# A nanobody against a ribonuclease P protein

The surface this nanobody covers runs across several strands of the target, their adjoining loops and the flanking helices, mixing hydrophobic side chains with many arginines and lysines. The target is the ribonuclease P protein component from Bacteria candidate phyla. All structures here are predictions, and every outcome comes from scoring their interfaces, not from measurement.

Target sequence: MIAKKHRFYGQGGIRYINRKGSTVRGSLFTVRYVPNKRPASYRAAVVVSKKVTKSAPKRNRIRRRLYELMRTEMGARVLGYDIVIIVFSDKLATMPPQELKAHLSEVLAQVGATS

Starting nanobody: QVQLVESGGGPVEAGGSLRLSCAASGRTDDIDLMAWFRQAPGKEREFLSVLFWSDGTTSIADSVKGRFTMSRDPAKITVYLQMNGLKPEDTAVYYCAAFELPEDPYDEDGDDDDDWGQGTQVTVSS

Folding the sequences together gives this model.
């Protein structure tokens, strides 16, 4: 789904960001992030727990919708950072596309602003 | 392997306050974050708040922002939900959850369970 150049390689990258990263708060999802040493690149991961929804199709749809937005529109906003998007609401699977885009845009605009 | 016990619920009058507790025990080494959810009768489970264990950072859902506050006991693996200005629409069963972030987020291997505990009932009367 997301291009390989934007994926975390190996194990432990997600947990590092969780332990050491900064936070942009959101009510439907939260972003943890760290600066990286690649000012023209980013890495991103979307985490959706079974506690959010037992429906694997919904979890996969949430991941696909968010990764597509990162690929097409939002990646440029987080260049120089590696991020983890942690999802807490299954409403992201079905909400209107413009609403989803607005939520993600608002949160990602804050990456790097408070570090 | 992680046991979560919610407590502190009960009846309360509108405008009142309650403090819920959730104690984690068992295999707790890998807990990355803890969260509160609630489920009102006839409604789907709703996210309320999350706490990131590493630095204590919290995030609160818009529906309860300004009234509910999440915190932790730094001496043990326990989180709290302070609920102020309670309204009848806050009547629900409140659930605690603990999450371990996956090592491979591009594959669903190693994710947490989807089981919920019994929760703690909060009933707000007018």
């Amino acid at each position: 789904m997301i291009a390989k150049k934007h994926r975390f390689y190996g194990q432990g990258g997600i947990r590092y960001i969780n332990r050491k990263g900064s936070t942009v708060r959101g009510s439907l999802f939260t972003v943890r992030y760290v600066p990286n040493k690649r000012p023209a690149s980013y890495r991103a991961a979307v985490v959706v727990s079974k506690k959010v929804t037992k429906s694997a199709p919904k979890r996969n749809r949430i991941r696909r919708r968010l990764y597509e937005l990162m690929r097409t529109e939002m990646g440029a906003r987080v260049l120089g950072y590696d991020i983890v998007i942690i999802v807490f609401s299954d409403k992201l699977a079905t909400m209107p596309p413009q609403e989803l885009k607005a939520h993600l845009s608002e949160v990602l605009a804050q990456v790097g602003a408070t570090s | 392997q992680v046991q979560l016990v919610e407590s502190g619920g009960g009846p309360v009058e509108a405008g009142g306050s309650l403090r819920l507790s959730c104690a984690a025990s068992g295999r707790t080494d890998d807990i990355d974050l803890m969260a509160w959810f609630r489920q009102a009768p006839g409604k789907e489970r709703e996210f309320l708040s999350v706490l990131f264990w590493s630095d204590g950072t919290t995030s609160i859902a818009d529906s309860v922002k300004g009234r509910f506050t999440m915190s932790r006991d730094p001496a043990k693996i326990t989180v709290y939900l302070q609920m102020n200005g309670l309204k009848p629409e806050d009547t629900a069963v409140y659930y605690c959850a603990a999450f371990e972030l996956p090592e491979d987020p591009y594959d669903e291997d190693g994710d947490d369970d989807d089981d919920w505990g019994q929760g703690t009932q909060v009933t707000v009367s007018s």

Numbering is sequential along each chain, with no antibody scheme. Mutations are always in the binder. Each variant is made from, and compared with, the best design so far, called the reference.

## CDR2 and the target's strands

Binder F52, in CDR2, rests against target T30, R32 and I86. What does F52H do?

The variant ranks better and becomes the reference. H52 keeps R32, trades I86 for target T23 and hydrogen-bonds to T30. Binder D32 and D55 gain hydrogen bonds to target N18 and T23, while two of the binder's acidic residues let go of target R15. A ring that can hydrogen-bond probably suits this polar patch.

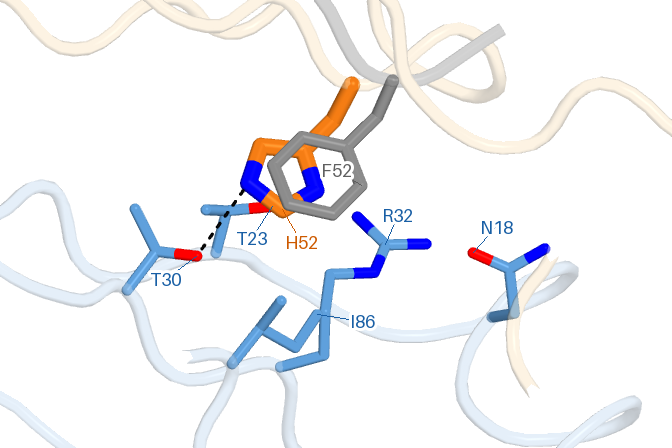
F52H near target T23, T30, R32 and I86, with the old side chain gray, the new one orange and target residues blue. Each close-up shows one of several predicted models, with close polar atoms joined by dashes; the description keeps to bonds found in a majority of the models.

## Along CDR3

Binder D111 lies against target S49 and K50, hydrogen-bonding to the K50 backbone. How does the longer acid of D111E fare?

The ranking is about the same, so the reference stays. E111 keeps those contacts and adds a hydrogen bond to S49, with no evident benefit.

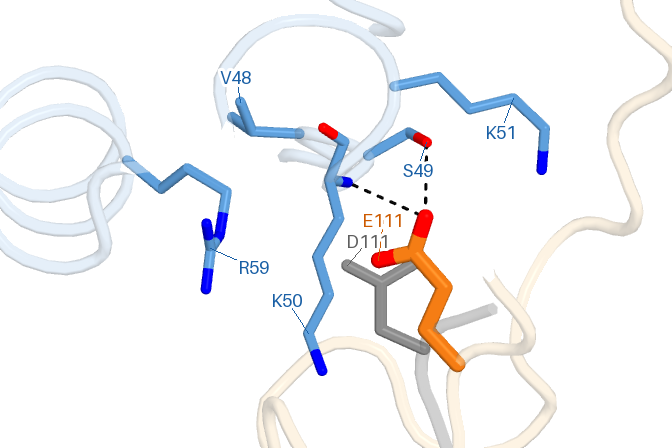
D111E beside target S49, K50 and K51.

Binder E108 forms a salt bridge with target R63. What follows from shortening it with E108D?

Predicted binding is essentially unchanged. D108 makes no lasting contact with the target, which suggests that the bridge contributes little.

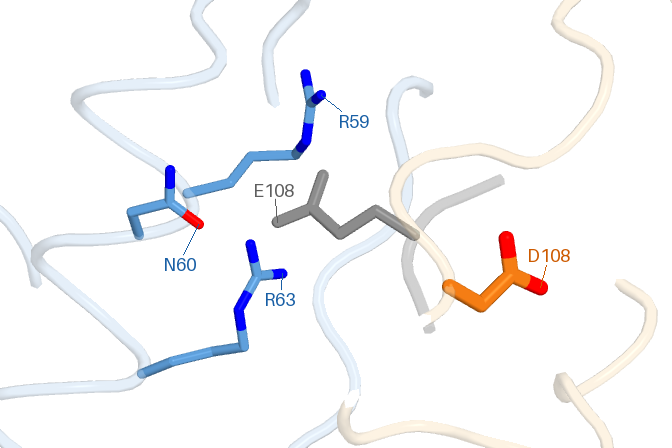
E108D near target R59, N60 and R63.

Binder Y106 nestles among target R7, F8, A45 and Y67 and hydrogen-bonds to the backbone of target F8 and A44, while binder D115 only grazes target K51. How does Y106I/D115G compare?

The score hardly moves. I106 has no persistent contact, and G115 still grazes K51. The contacts do not explain why losing so well-connected a tyrosine is tolerated.

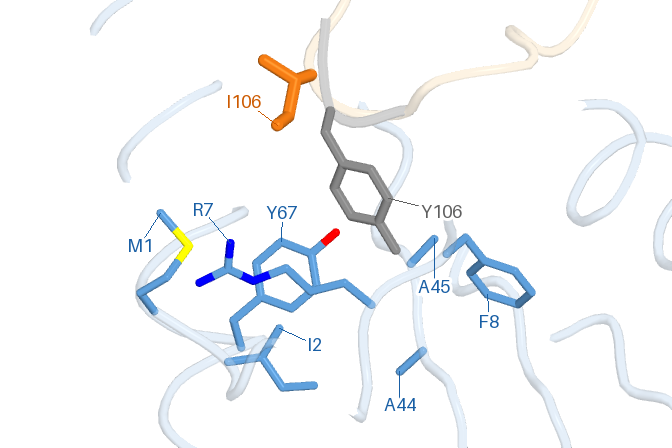
Y106I with target R7, F8, A44, A45 and Y67.

Binder L101 leans on target N18 and I86, and binder P102 on target V47. What happens with L101A/P102A?

This variant ranks far worse. Both alanines only brush the target, the binder settles in a different position, and binder H52 and S54 lose their hydrogen bonds to target T30 and N18. The original pair probably seats CDR3 on a hydrophobic patch, though their separate shares are unknown.

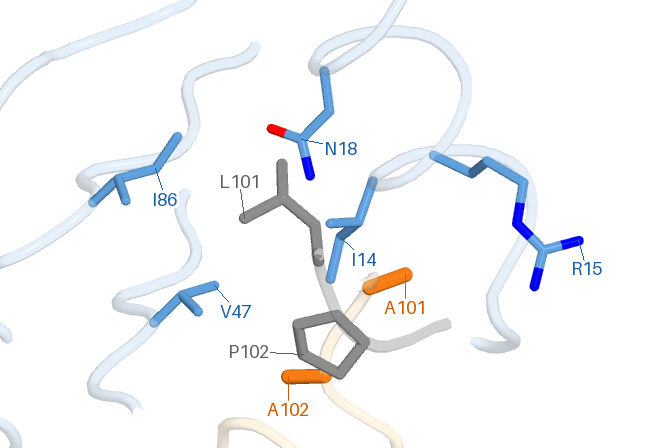
L101A/P102A with target I14, N18, V47 and I86.

## Target F88, the lysine stretch and their surroundings

Binder V50, in CDR2, contacts target F88, and binder D113, in CDR3, contacts target K50. What is the effect of V50I/D113Q?

Predicted binding is weaker. I50 still meets F88, and Q113 makes a backbone hydrogen bond to target K51. However, binder F99 leaves F88, and binder D55 and S59 lose hydrogen bonds to target T23 and G26. The larger isoleucine may crowd this area, but neither mutation is tested alone.

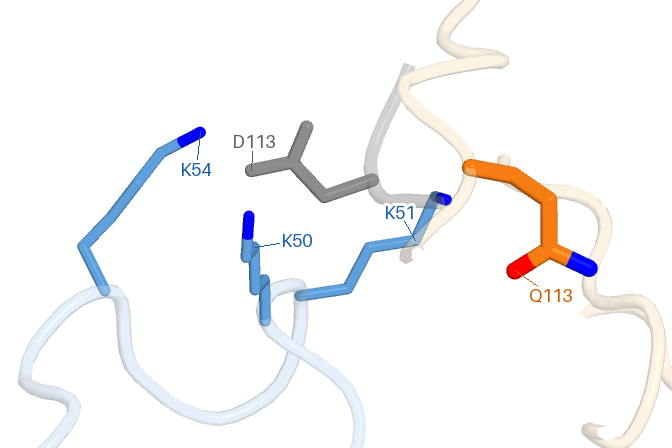
D113Q near target K50, K51 and K54.

E108S/D113G removes the binder acids that meet target R63 and K50. How does it rank?

It comes out level with the reference. Both new residues make only glancing contact, but binder D109 gains salt bridges to target R59 and R63, perhaps compensating. Position 113 does not appear to need an acid.

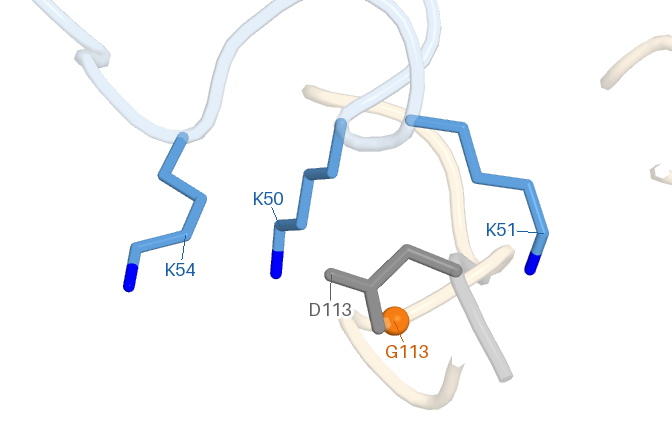
D113G near target K50, K51 and K54.

Binder H52 touches target T23 and R32 and hydrogen-bonds to target T30, whereas binder D104 has no regular partner. What does H52F/D104S do?

The pair is computed to be unfavorable. F52 returns to target I86 without the T30 hydrogen bond, binder D55 loses its bond to T23, and S104 stays out of contact. Since F52H helped on its own, its reversal is the likely cause.

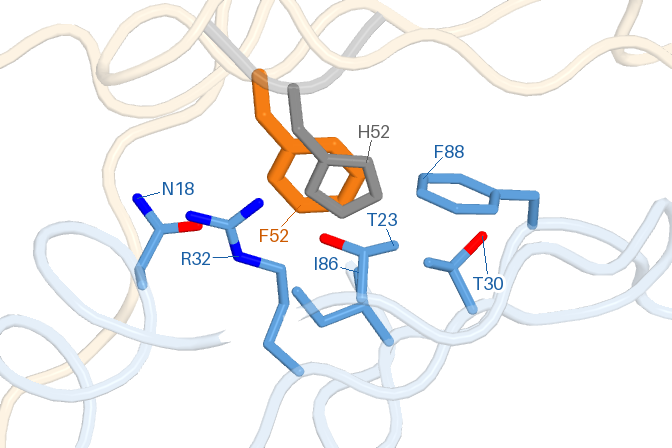
H52F with target T23, T30, R32 and I86.

E108Y puts an aromatic ring in place of the acid paired with target R63. Where does that leave the design?

It ranks about even. Y108 skims target V47, V48, S49 and R63, and binder D109 again bridges to target R59 and R63. The ring seems to be accommodated without finding a snug fit.

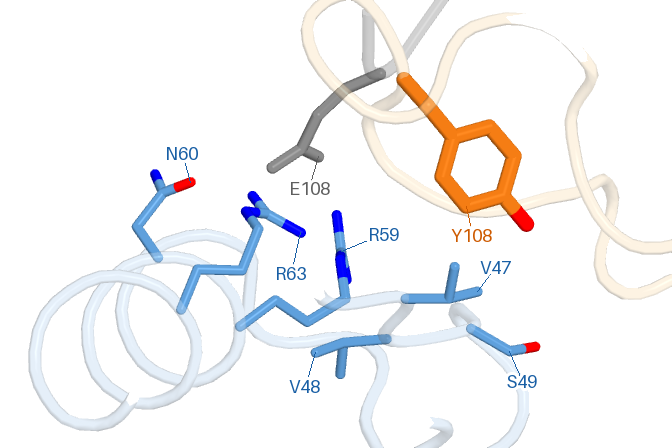
E108Y near target V47, V48, S49 and R63.

Binder L33, in CDR1, touches target F88. Binder S59, in CDR2, lies against target R25 and hydrogen-bonds to the target's G26 backbone. How does L33H/S59N fare?

It is far inferior by the score. H33 still meets F88 and N59 keeps the G26 bond, but the R25 contact goes, and binder D32 and S54 both lose target N18. A polar ring beside F88 may disturb the neighboring loops, although either mutation could be responsible.

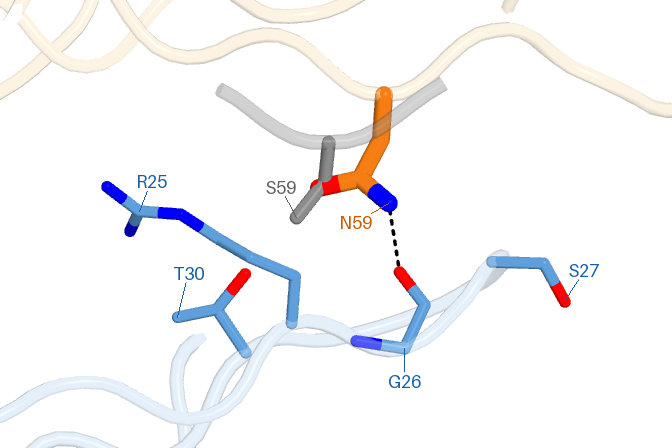
S59N beside target R25, G26 and S27.

## CDR3 and the neighboring loops

Binder F99 contacts target S49, K51 and F88. What comes of F99Q?

Predicted binding holds steady. Q99 makes only faint contact with target V47 and S49, so the ring appears dispensable despite its reach.

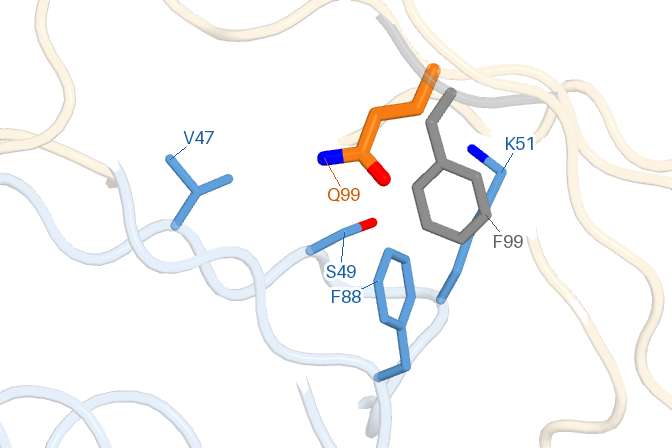
F99Q with target V47, S49, K51 and F88.

Binder D112 makes a backbone hydrogen bond to target K51. What does neutralizing it with D112Q do?

The ranking shows no real change. Q112 merely brushes target K50, suggesting that neither this charge nor that bond is essential.

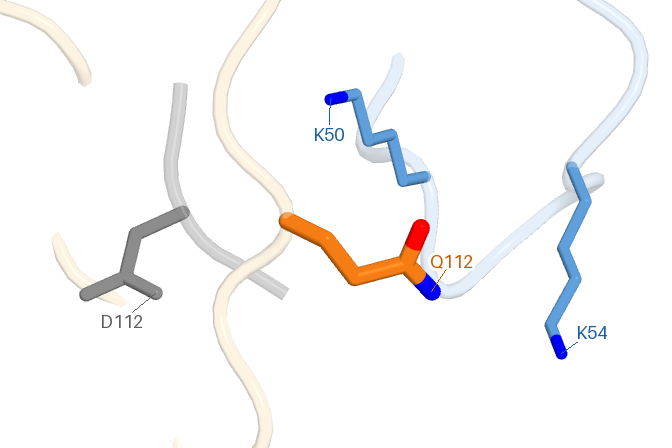
D112Q near target K50 and K54, with the old binder overlaid on the new pose.

Binder D32, in CDR1, sits against target N18 and hydrogen-bonds to it. How does D32S compare?

The two are comparable by the score. S32 retains the hydrogen bond, so a small neutral partner for N18 seems sufficient.

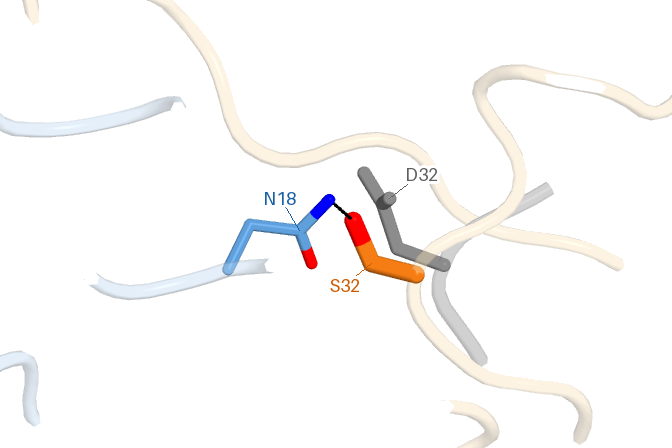
D32S beside target N18.

Binder T58 hydrogen-bonds through its backbone to target R25, and binder E100 has no consistent contact. What happens when T58W/E100W adds bulk at both sites?

The computed effect is neutral. W58 keeps the backbone bond, and W100 only skims target R15. Neither ring appears to find a pocket to fill.

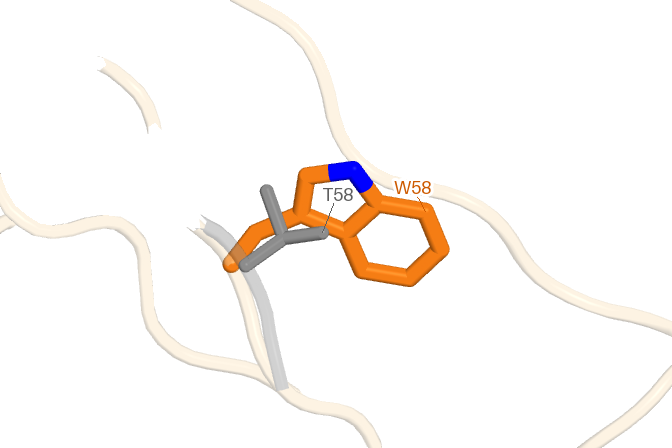
T58W, with no target residue near enough to be drawn.

Binder P102 rests on target V47. What is the effect of P102L?

Predicted binding is much weaker. L102 loses V47 and just grazes target R15, while binder E103 loses its salt bridge to R15 and binder F99 leaves target F88. Leucine is hydrophobic too, so proline's shape and backbone constraint probably matter, which also fits the L101A/P102A result.

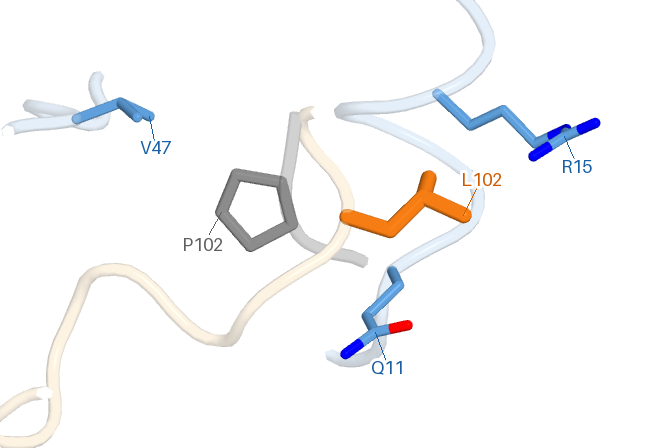
P102L with target Q11, R15 and V47.

## CDR2 and the acidic stretch of CDR3

Binder T57 lies against target T23 and R25, and binder D114 has slight contact with target K51. How does T57L/D114E rank?

It ranks worse. L57 keeps T23 but loses R25, E114 remains marginal, and binder F99 leaves target F88. Threonine's compact shape may fit this site better, though D114E cannot be ruled out.

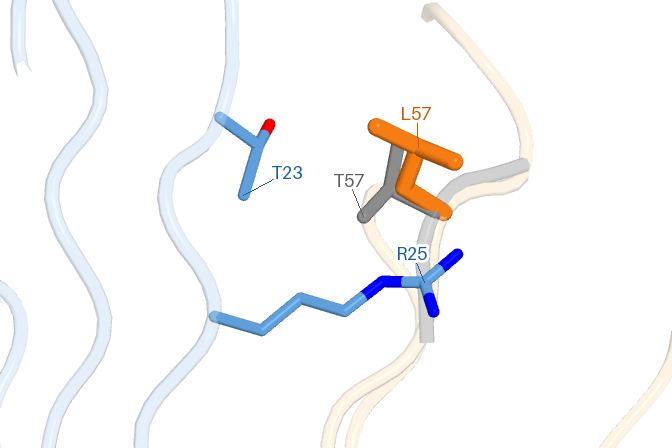
T57L beside target T23 and R25.

T57Q/E108N alters the same threonine along with the acid that pairs with target R63. What is the result?

The variant is inferior by the score. Q57 also keeps target T23 and loses R25, while N108 touches R63 without a salt bridge. Earlier mutations at 108 were tolerated, so position 57 is the likelier cause.

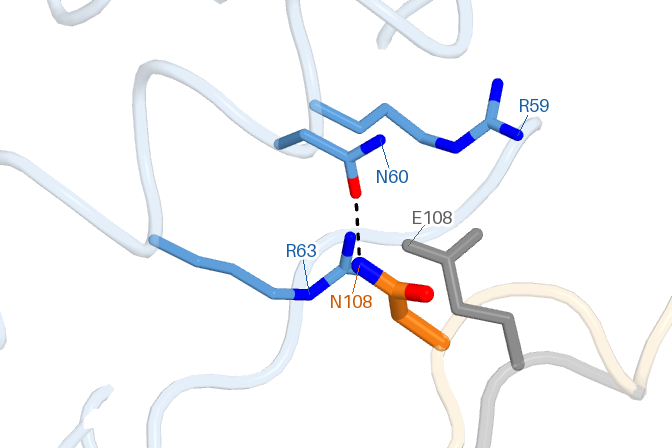
E108N near target R59, N60 and R63.

Binder S54 hydrogen-bonds to target R32 and the target's N18 backbone, and binder E108 bridges to target R63. What does S54N/E108Q do?

Predicted binding is stronger, and this variant becomes the reference. N54 keeps only the N18 bond. Q108 hydrogen-bonds to R63 and to the backbone of target V46 and V48, while binder D109 gains a salt bridge to target R59 and binder D114 meets target K50 and K54. Glutamine can both donate and accept hydrogen bonds and reaches further than asparagine, which may explain the gain, but neither mutation is isolated.

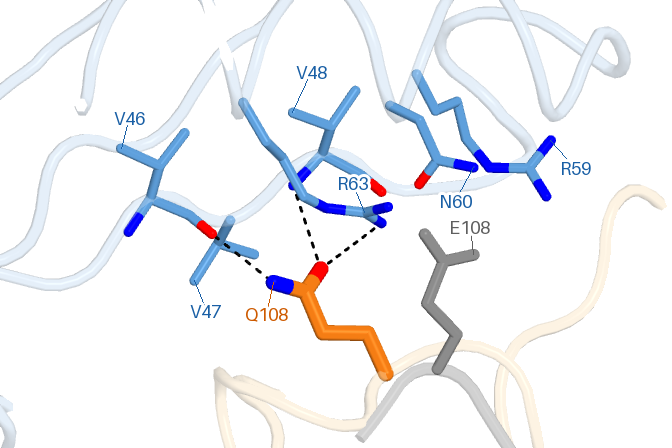
E108Q with target V46, V48, R59 and R63.

## What this surface asks of a binder

The best design overall carries F52H/S54N/E108Q and ranks better than the start. Its interface is predicted with confidence.

Final nanobody: QVQLVESGGGPVEAGGSLRLSCAASGRTDDIDLMAWFRQAPGKEREFLSVLHWNDGTTSIADSVKGRFTMSRDPAKITVYLQMNGLKPEDTAVYYCAAFELPEDPYDQDGDDDDDWGQGTQVTVSS

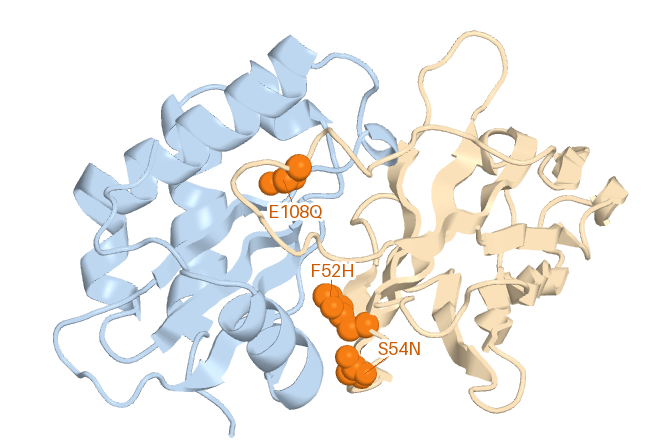
The final complex, with the target pale blue, the binder pale orange and side chains that differ from the start as orange spheres.

In CDR3, the predictions favor proline at binder position 102 against target V47, probably supported by leucine at 101 against target I86 and N18. In CDR2, they favor histidine at 52 for its likely value as a hydrogen-bond partner for target T30, and a compact threonine at 57 against target T23 and R25. Asparagine at 54 and glutamine at 108 are favored as a pair, each bonding to target backbone.

On evidence from paired mutations only, the predictions also favor keeping binder L33 and V50 against target F88, and binder S59 beside target R25 and G26.

Although the target is rich in positive charge, binder acids at 32, 108, 112 and 113 can each be replaced without a predicted cost, as can the rings at 99 and 106 in the variants tried. The changes to avoid are replacing P102, trimming L101 along with it, restoring phenylalanine at 52 and, less certainly, enlarging the side chains at 50, 57 or 59 or putting a polar ring at 33.